The target was a Gammaproteobacteria protein annotated as inosine monophosphate dehydrogenase, possibly a single domain of it.

Target sequence: MSGVGDYLVAEPVTITADADVYAAVHLILSNQVSGIVVVDHNGMLLGMLSELDCLRAMVTSVYNGGEPGGALVGDIMIKNVVVNRSDENILEVASSMLNDSHRRRPVLDKQGRLTGQITCRQILKAVTKYKE

Starting minibinder sequence: SDSERAKTEIEMLKIMFRQAEDQYSKVIKALEKAEEENDEEGIKRTERKAEYYELLFELINRLIPRYEEEEASQ

The predicted pose of the binder on its target:
């Protein structure tokens, strides 16, 4: 199978929308990742949240309100997320990610549940394999 | 250019860091005052504010070296 599923990073770091920015930043730092996937309690994708998204929200909150606080993940996450499915052609996904300048995308099953993510590293691995 | 964008991002992060330092020092003084007054709710509130800035510092400190690598590689 030459699909996305063969190159999947299977356990992206996740968080729920009702968590706050404190929890999100702790997860990002402790797992040494640049972003996390937001899911509901059934594992359905709700959005994505990067360390830059957290930084922006934290700076904006202080600047606007004068009181640092726990903005909710659901309020600061990016909701318009480009996703892929496991059965998509890996080379087509690679082209799309390069054209859109995406470093990673969530991968969903047919029910919309998060099954993993595909990254630029995995894309590079796939492209190199097909050249050979 | 990617090198010029990286320099701009580094400078913005440094400005944010300095601004956060100013606010953090005010929070630390407020915490000391709350401790002197035995204001238990005030202590909790100001400790949470202090943690907020500490996480902000950690994010900025994590990002600056990443942009510095991009600048050097261009």

All structures and binding changes described here were computed by a model assessing predicted interfaces, not measured.

## Trial 1: Leu56→Gln

Leu56, on the binder's second helix, lay against target Leu55 and Met58. Under Leu56→Gln, the predicted interface became stronger, and the mutation was carried forward. Glutamine touched the same residues, so the contacts did not explain the gain. Its amide may have suited a partly exposed site while its methylene groups preserved the packing.

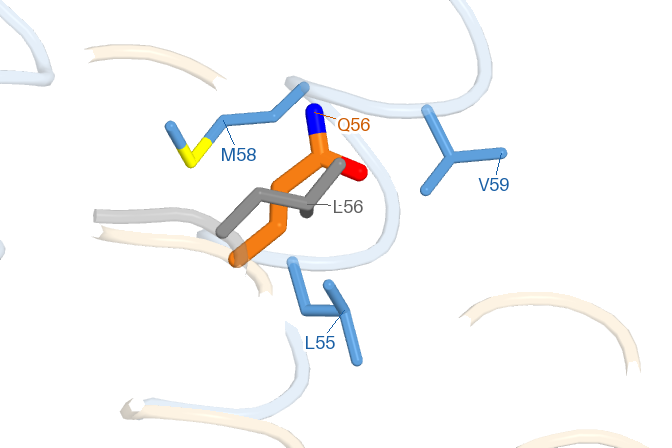
Leu56→Gln, with the old side chain in gray, the new one in orange and target Leu55, Met58 and Val59 in blue. Each close-up shows one of several predicted models, with close polar atoms joined by dashes; the text counts only contacts that most of the models share.

## Trial 2: Glu51→Phe

Binder Glu51 rested against target Tyr22 and hydrogen-bonded to target His26. The model judged Glu51→Phe highly unfavorable relative to the best design so far. No reliable bound arrangement emerged, perhaps because phenylalanine added bulk and could not replace the hydrogen bond.

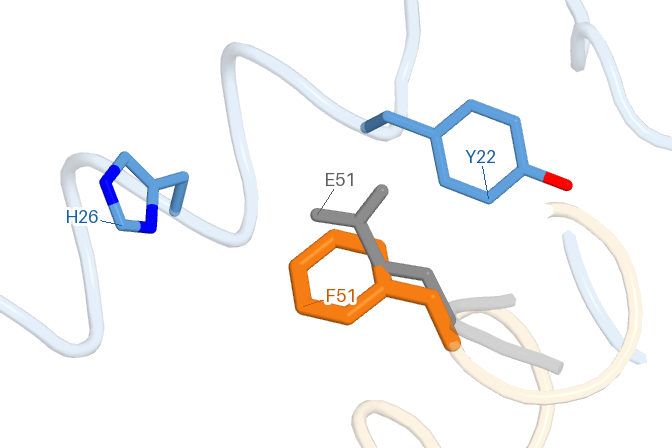
Glu51→Phe beside target Tyr22 and His26.

## Trial 3: Glu51→Tyr

Glu51→Tyr offered target Tyr22 and His26 a hydroxyl-bearing ring in place of the same binder glutamate. Predicted binding was far weaker, and the binder's placement was uncertain. A hydroxyl at the end of a rigid ring was apparently no substitute for the flexible carboxylate.

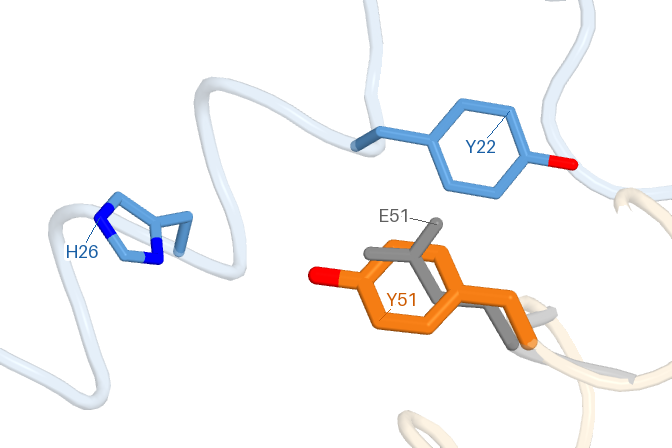
Glu51→Tyr beside target Tyr22 and His26.

## Trial 4: Arg62→Tyr

Binder Arg62 formed a salt bridge with target Glu51 and a hydrogen bond to the backbone of target Val33. With Arg62→Tyr, the modelled interface became much weaker. The complex had no dependable geometry, plausibly because tyrosine lacked the charge and hydrogen-bond donors that had linked those sites.

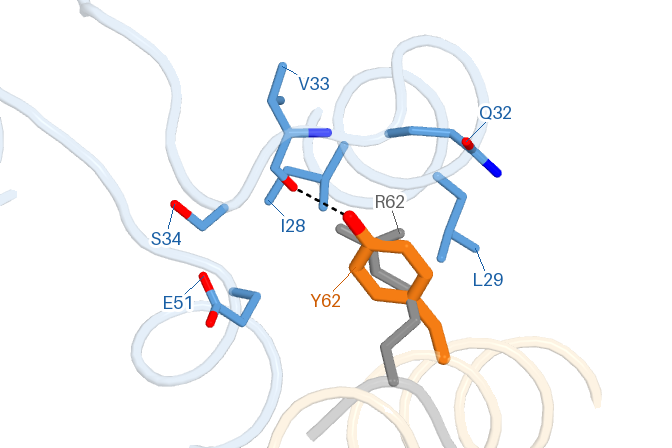
Arg62→Tyr near target Gln32, Val33 and Glu51.

## Trial 5: Leu59→Lys

Binder Leu59 sat among target Val25, Glu51 and Leu55. Leu59→Lys was predicted to be strongly unfavorable, and the model could not place the binder reliably. Despite the nearby target glutamate, burying a charge in this largely hydrophobic patch probably cost too much.

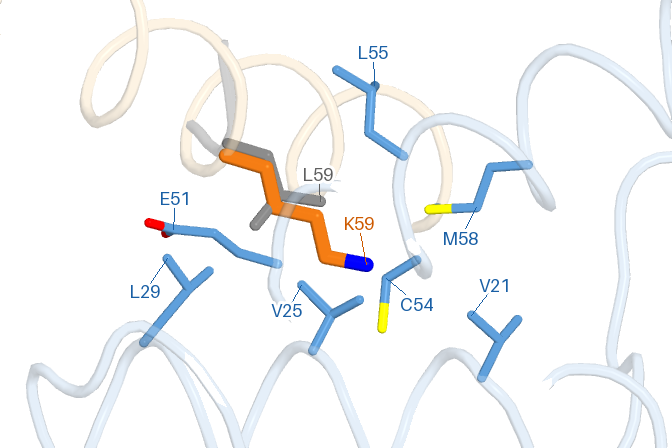
Leu59→Lys, laid onto the earlier design's pose, among target Val25, Glu51 and Leu55.

## Trial 6: Tyr52→Phe

Binder Tyr52 nestled among target Tyr22, Met58, Val62, Pro68 and Gly69, and hydrogen-bonded to the Met58 backbone. Computed binding after Tyr52→Phe was stronger, so Phe52 joined Gln56 in the best design so far. Phenylalanine kept all those neighbors without the hydrogen bond. That bond may not have repaid the cost of stripping water from the hydroxyl.

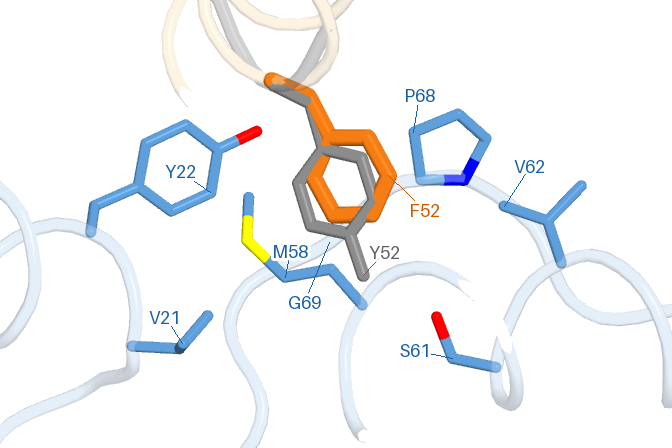
Tyr52→Phe among target Tyr22, Met58, Val62, Pro68 and Gly69.

## Trial 7: Phe52→Trp

Phe52→Trp enlarged the binder ring lying between target Tyr22, Met58, Val62, Pro68 and Gly69. The predicted interface weakened greatly. Tryptophan lost touch with Val62, and losses elsewhere included the salt bridge from binder Lys49 to target Glu67. The indole was probably too large to fit without shifting the helix.

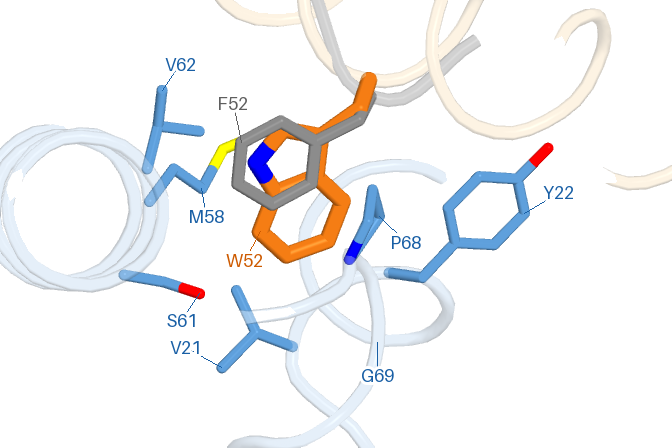
Phe52→Trp among target Tyr22, Met58, Val62, Pro68 and Gly69.

## Trial 8: Arg62→Ile

Arg62→Ile put a branched hydrophobic residue where the binder's arginine had engaged target Val33 and Glu51. The computed effect was unfavorable. Isoleucine only grazed target Leu29 and Glu51, and binder Tyr53 left target Pro68. Such light contact seemingly could not replace the salt bridge and backbone hydrogen bond.

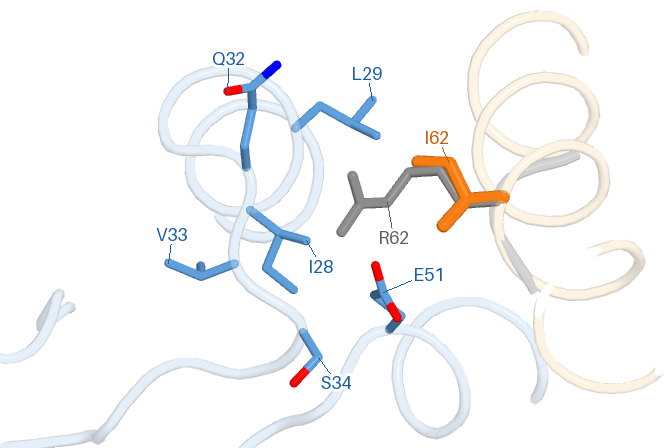
Arg62→Ile near target Leu29, Val33 and Glu51.

## Trial 9: Lys49→Trp

Binder Lys49 paired with target Glu67 and leaned on target Pro68. Binding after Lys49→Trp was predicted to be weaker. Tryptophan reached target Val62 and Pro68, but the salt bridge disappeared, and binder Met16, Phe52 and Tyr53 parted from target Val59, Gly69 and Pro68, respectively. The bulky ring may have disturbed more packing than it added.

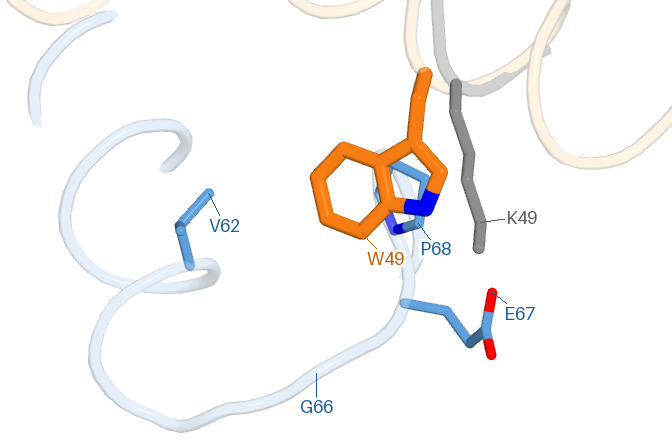
Lys49→Trp near target Val62, Glu67 and Pro68.

## Trial 10: Leu13→Gln

Leu13, on the binder's first helix, only brushed target Leu55. Under Leu13→Gln, the computed interface became far weaker. Glutamine made no consistent target contact, and binder Leu63 lost target Leu52. So large an effect suggested an indirect role for Leu13, perhaps in holding the binder's helices together.

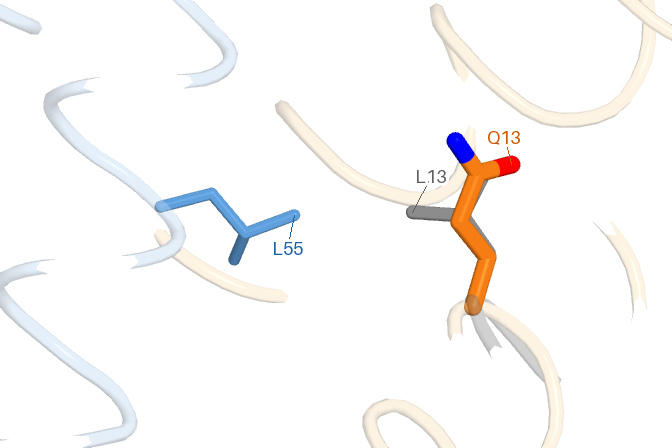
Leu13→Gln beside target Leu55.

## Trial 11: Leu13→Ile

Leu13→Ile kept a hydrophobic binder residue at the fringe of target Leu55 but moved its branch point. The prediction was strongly unfavorable. Isoleucine had no lasting target contact. Binder Met16 gained target Arg56, while binder Lys49 and Tyr53 lost target Glu67 and Pro68, respectively. Leucine's shape seemed to matter beyond its hydrophobicity, although the contacts left the cause open.

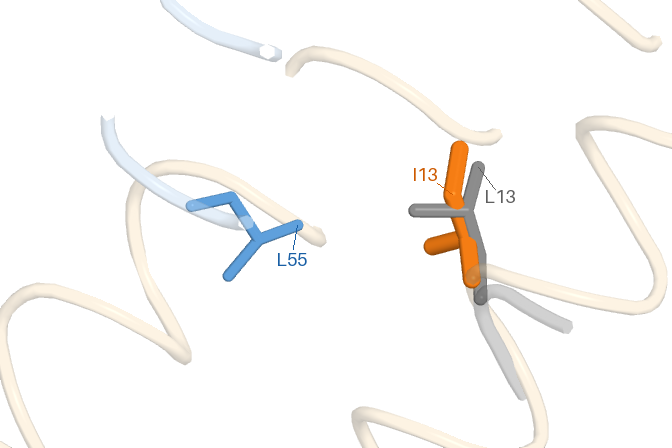
Leu13→Ile beside target Leu55.

## Trial 12: Lys49→Tyr

Lys49→Tyr replaced the binder lysine that met target Glu67 and Pro68. Predicted binding was about the same, and lysine was retained. Tyrosine touched Pro68 without the salt bridge and left other contacts intact. The bridge therefore looked replaceable, pointing to disturbed packing as the cause of tryptophan's penalty.

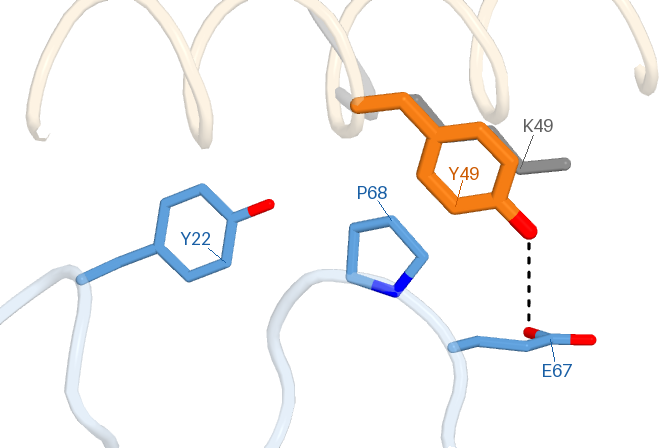
Lys49→Tyr near target Tyr22, Glu67 and Pro68.

## Trial 13: Glu51→Thr

Glu51→Thr shortened the binder side chain that contacted target Tyr22 and His26. The modelled interface became much weaker. Threonine kept Tyr22 but lost the His26 hydrogen bond. Binder Arg48 gained a hydrogen bond to the target Gly69 backbone, while binder Tyr53 and Glu70 lost target Pro68 and Arg103, respectively. With small and large replacements both faring poorly, glutamate's reach to His26 probably mattered.

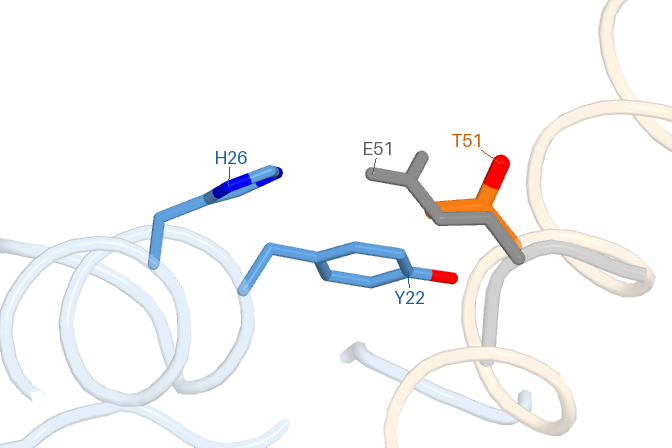
Glu51→Thr beside target Tyr22 and His26.

## Trial 14: Leu63→Ala

Binder Leu63 pressed against target Glu51 and Leu52. The model found Leu63→Ala highly unfavorable. Alanine only skimmed that glutamate and no longer reached Leu52, probably leaving a gap against the target helix.

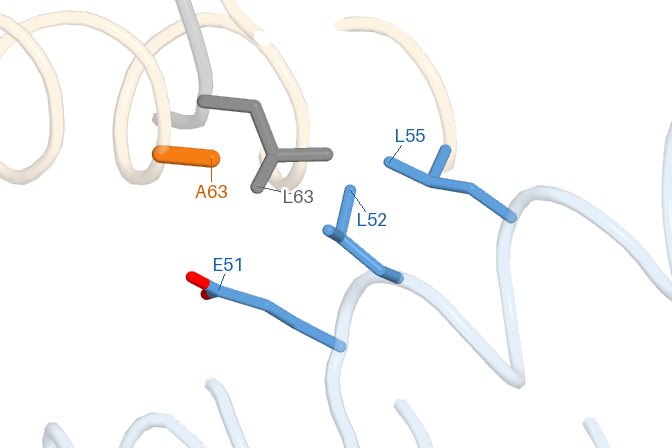
Leu63→Ala near target Glu51, Leu52 and Leu55.

## Trial 15: Arg62→Tyr with Phe52

Arg62→Tyr was made again, now in the binder carrying Phe52, where the arginine still bonded to target Val33 and Glu51. Expected binding was far weaker, with no trustworthy bound arrangement. The site's apparent preference for arginine's polar interactions had survived the change at binder position 52.

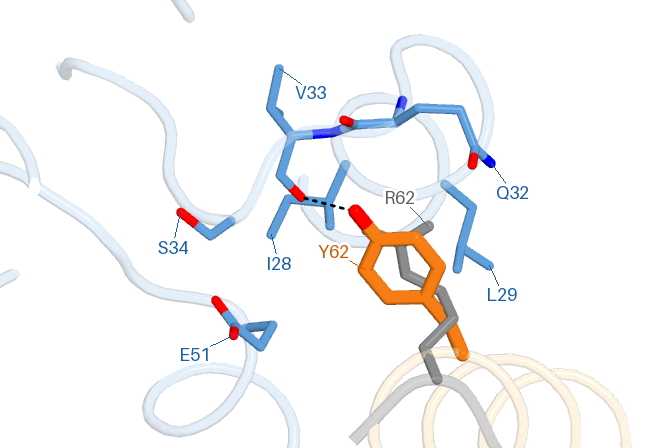
Arg62→Tyr near target Gln32, Val33 and Glu51.

## Trial 16: Gln56→Glu

Binder Gln56 lay against target Leu55 and Met58. Under Gln56→Glu, the predicted interface became far weaker, and the binder found no well-defined position. Because the side chains were so similar in shape, charge was the likely cause: this nonpolar surface accepted leucine or a neutral amide but offered a carboxylate no partner.

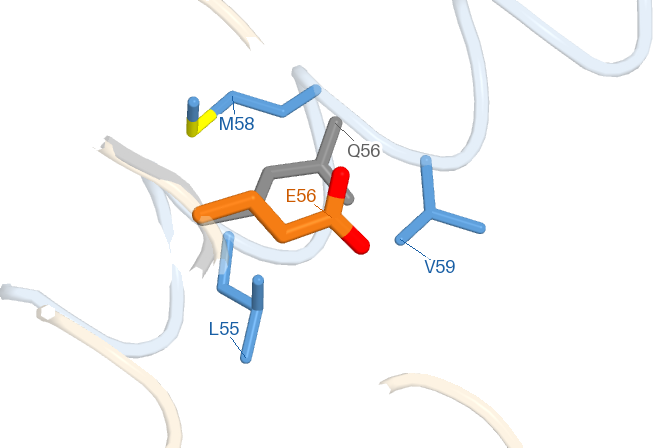
Gln56→Glu near target Leu55, Met58 and Val59.

## Trial 17: Phe52→Val

Phe52→Val removed the binder ring from among target Tyr22, Met58, Val62, Pro68 and Gly69. The computed effect was very unfavorable. Valine reached only Met58 and Pro68. Nearby contacts rearranged, with binder Tyr53 moving from target Pro68 to Val62 and binder Arg48 losing its hydrogen bond to target Tyr22. Valine probably underfilled the pocket that tryptophan had crowded.

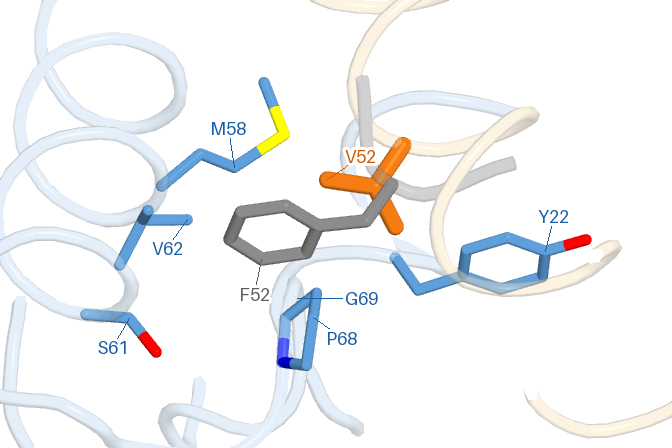
Phe52→Val among target Tyr22, Met58, Val62, Pro68 and Gly69.

## Trial 18: Arg48→Asn

Binder Arg48 formed a salt bridge with target Asp20 and met target Tyr22 through both packing and a backbone hydrogen bond. Modelled binding after Arg48→Asn was much weaker. Only the hydrogen bond survived, and binder Lys49 and Tyr53 came away from target Pro68. Asparagine presumably lacked the length and charge to secure this end of the helix.

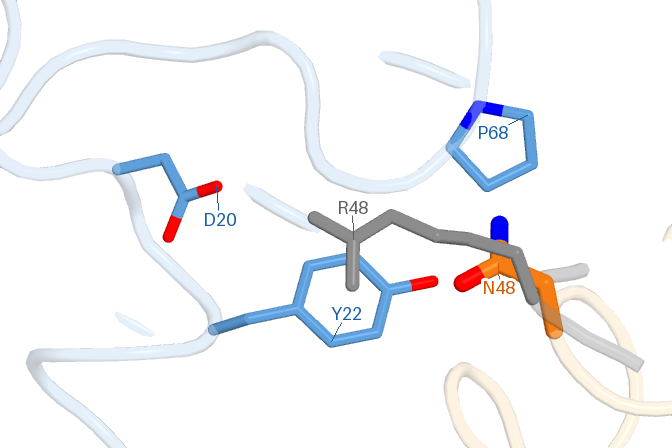
Arg48→Asn near target Asp20, Tyr22 and Pro68.

## What the predictions favored

The best design overall came from trial 6 and carried Leu56→Gln and Tyr52→Phe. Its predicted binding was far stronger than that of the starting design, and its interface was modelled with confidence.

Final sequence: SDSERAKTEIEMLKIMFRQAEDQYSKVIKALEKAEEENDEEGIKRTERKAEFYELQFELINRLIPRYEEEEASQ

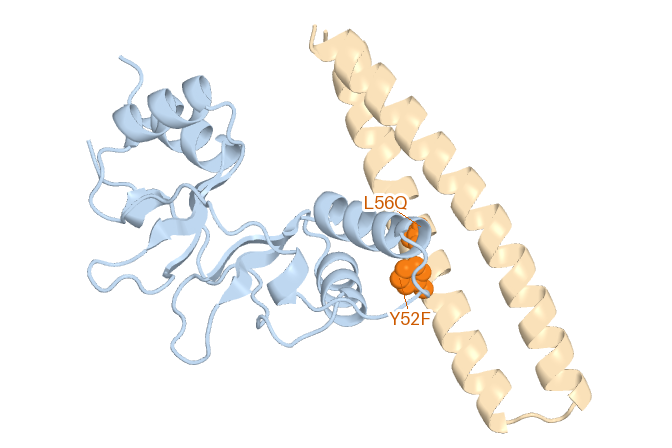
The final complex, with the target in pale blue, the binder in pale orange and the mutated side chains, Phe52 and Gln56, as orange spheres.

The predictions favored an interface carried mainly by the binder's second helix, with an uncharged center. Phenylalanine at binder position 52 best suited the pocket around target Tyr22, Met58 and Val62. Neutral glutamine was preferred at 56, and leucines at 59 and 63 covered target Val25, Leu52 and Leu55.

Around that center, the model favored long, charged binder side chains: Arg48 for target Asp20, Glu51 for target His26, and Arg62 for target Glu51 and the Val33 backbone. Binder position 49 accepted lysine or tyrosine, while position 13 preferred leucine despite scarcely meeting the target.

The predictions argued against lysine at binder position 59, glutamate at 56, tryptophan at 49 or 52, and small side chains at 52 or 63. They also disfavored every neutral replacement tried at 48, 51 and 62.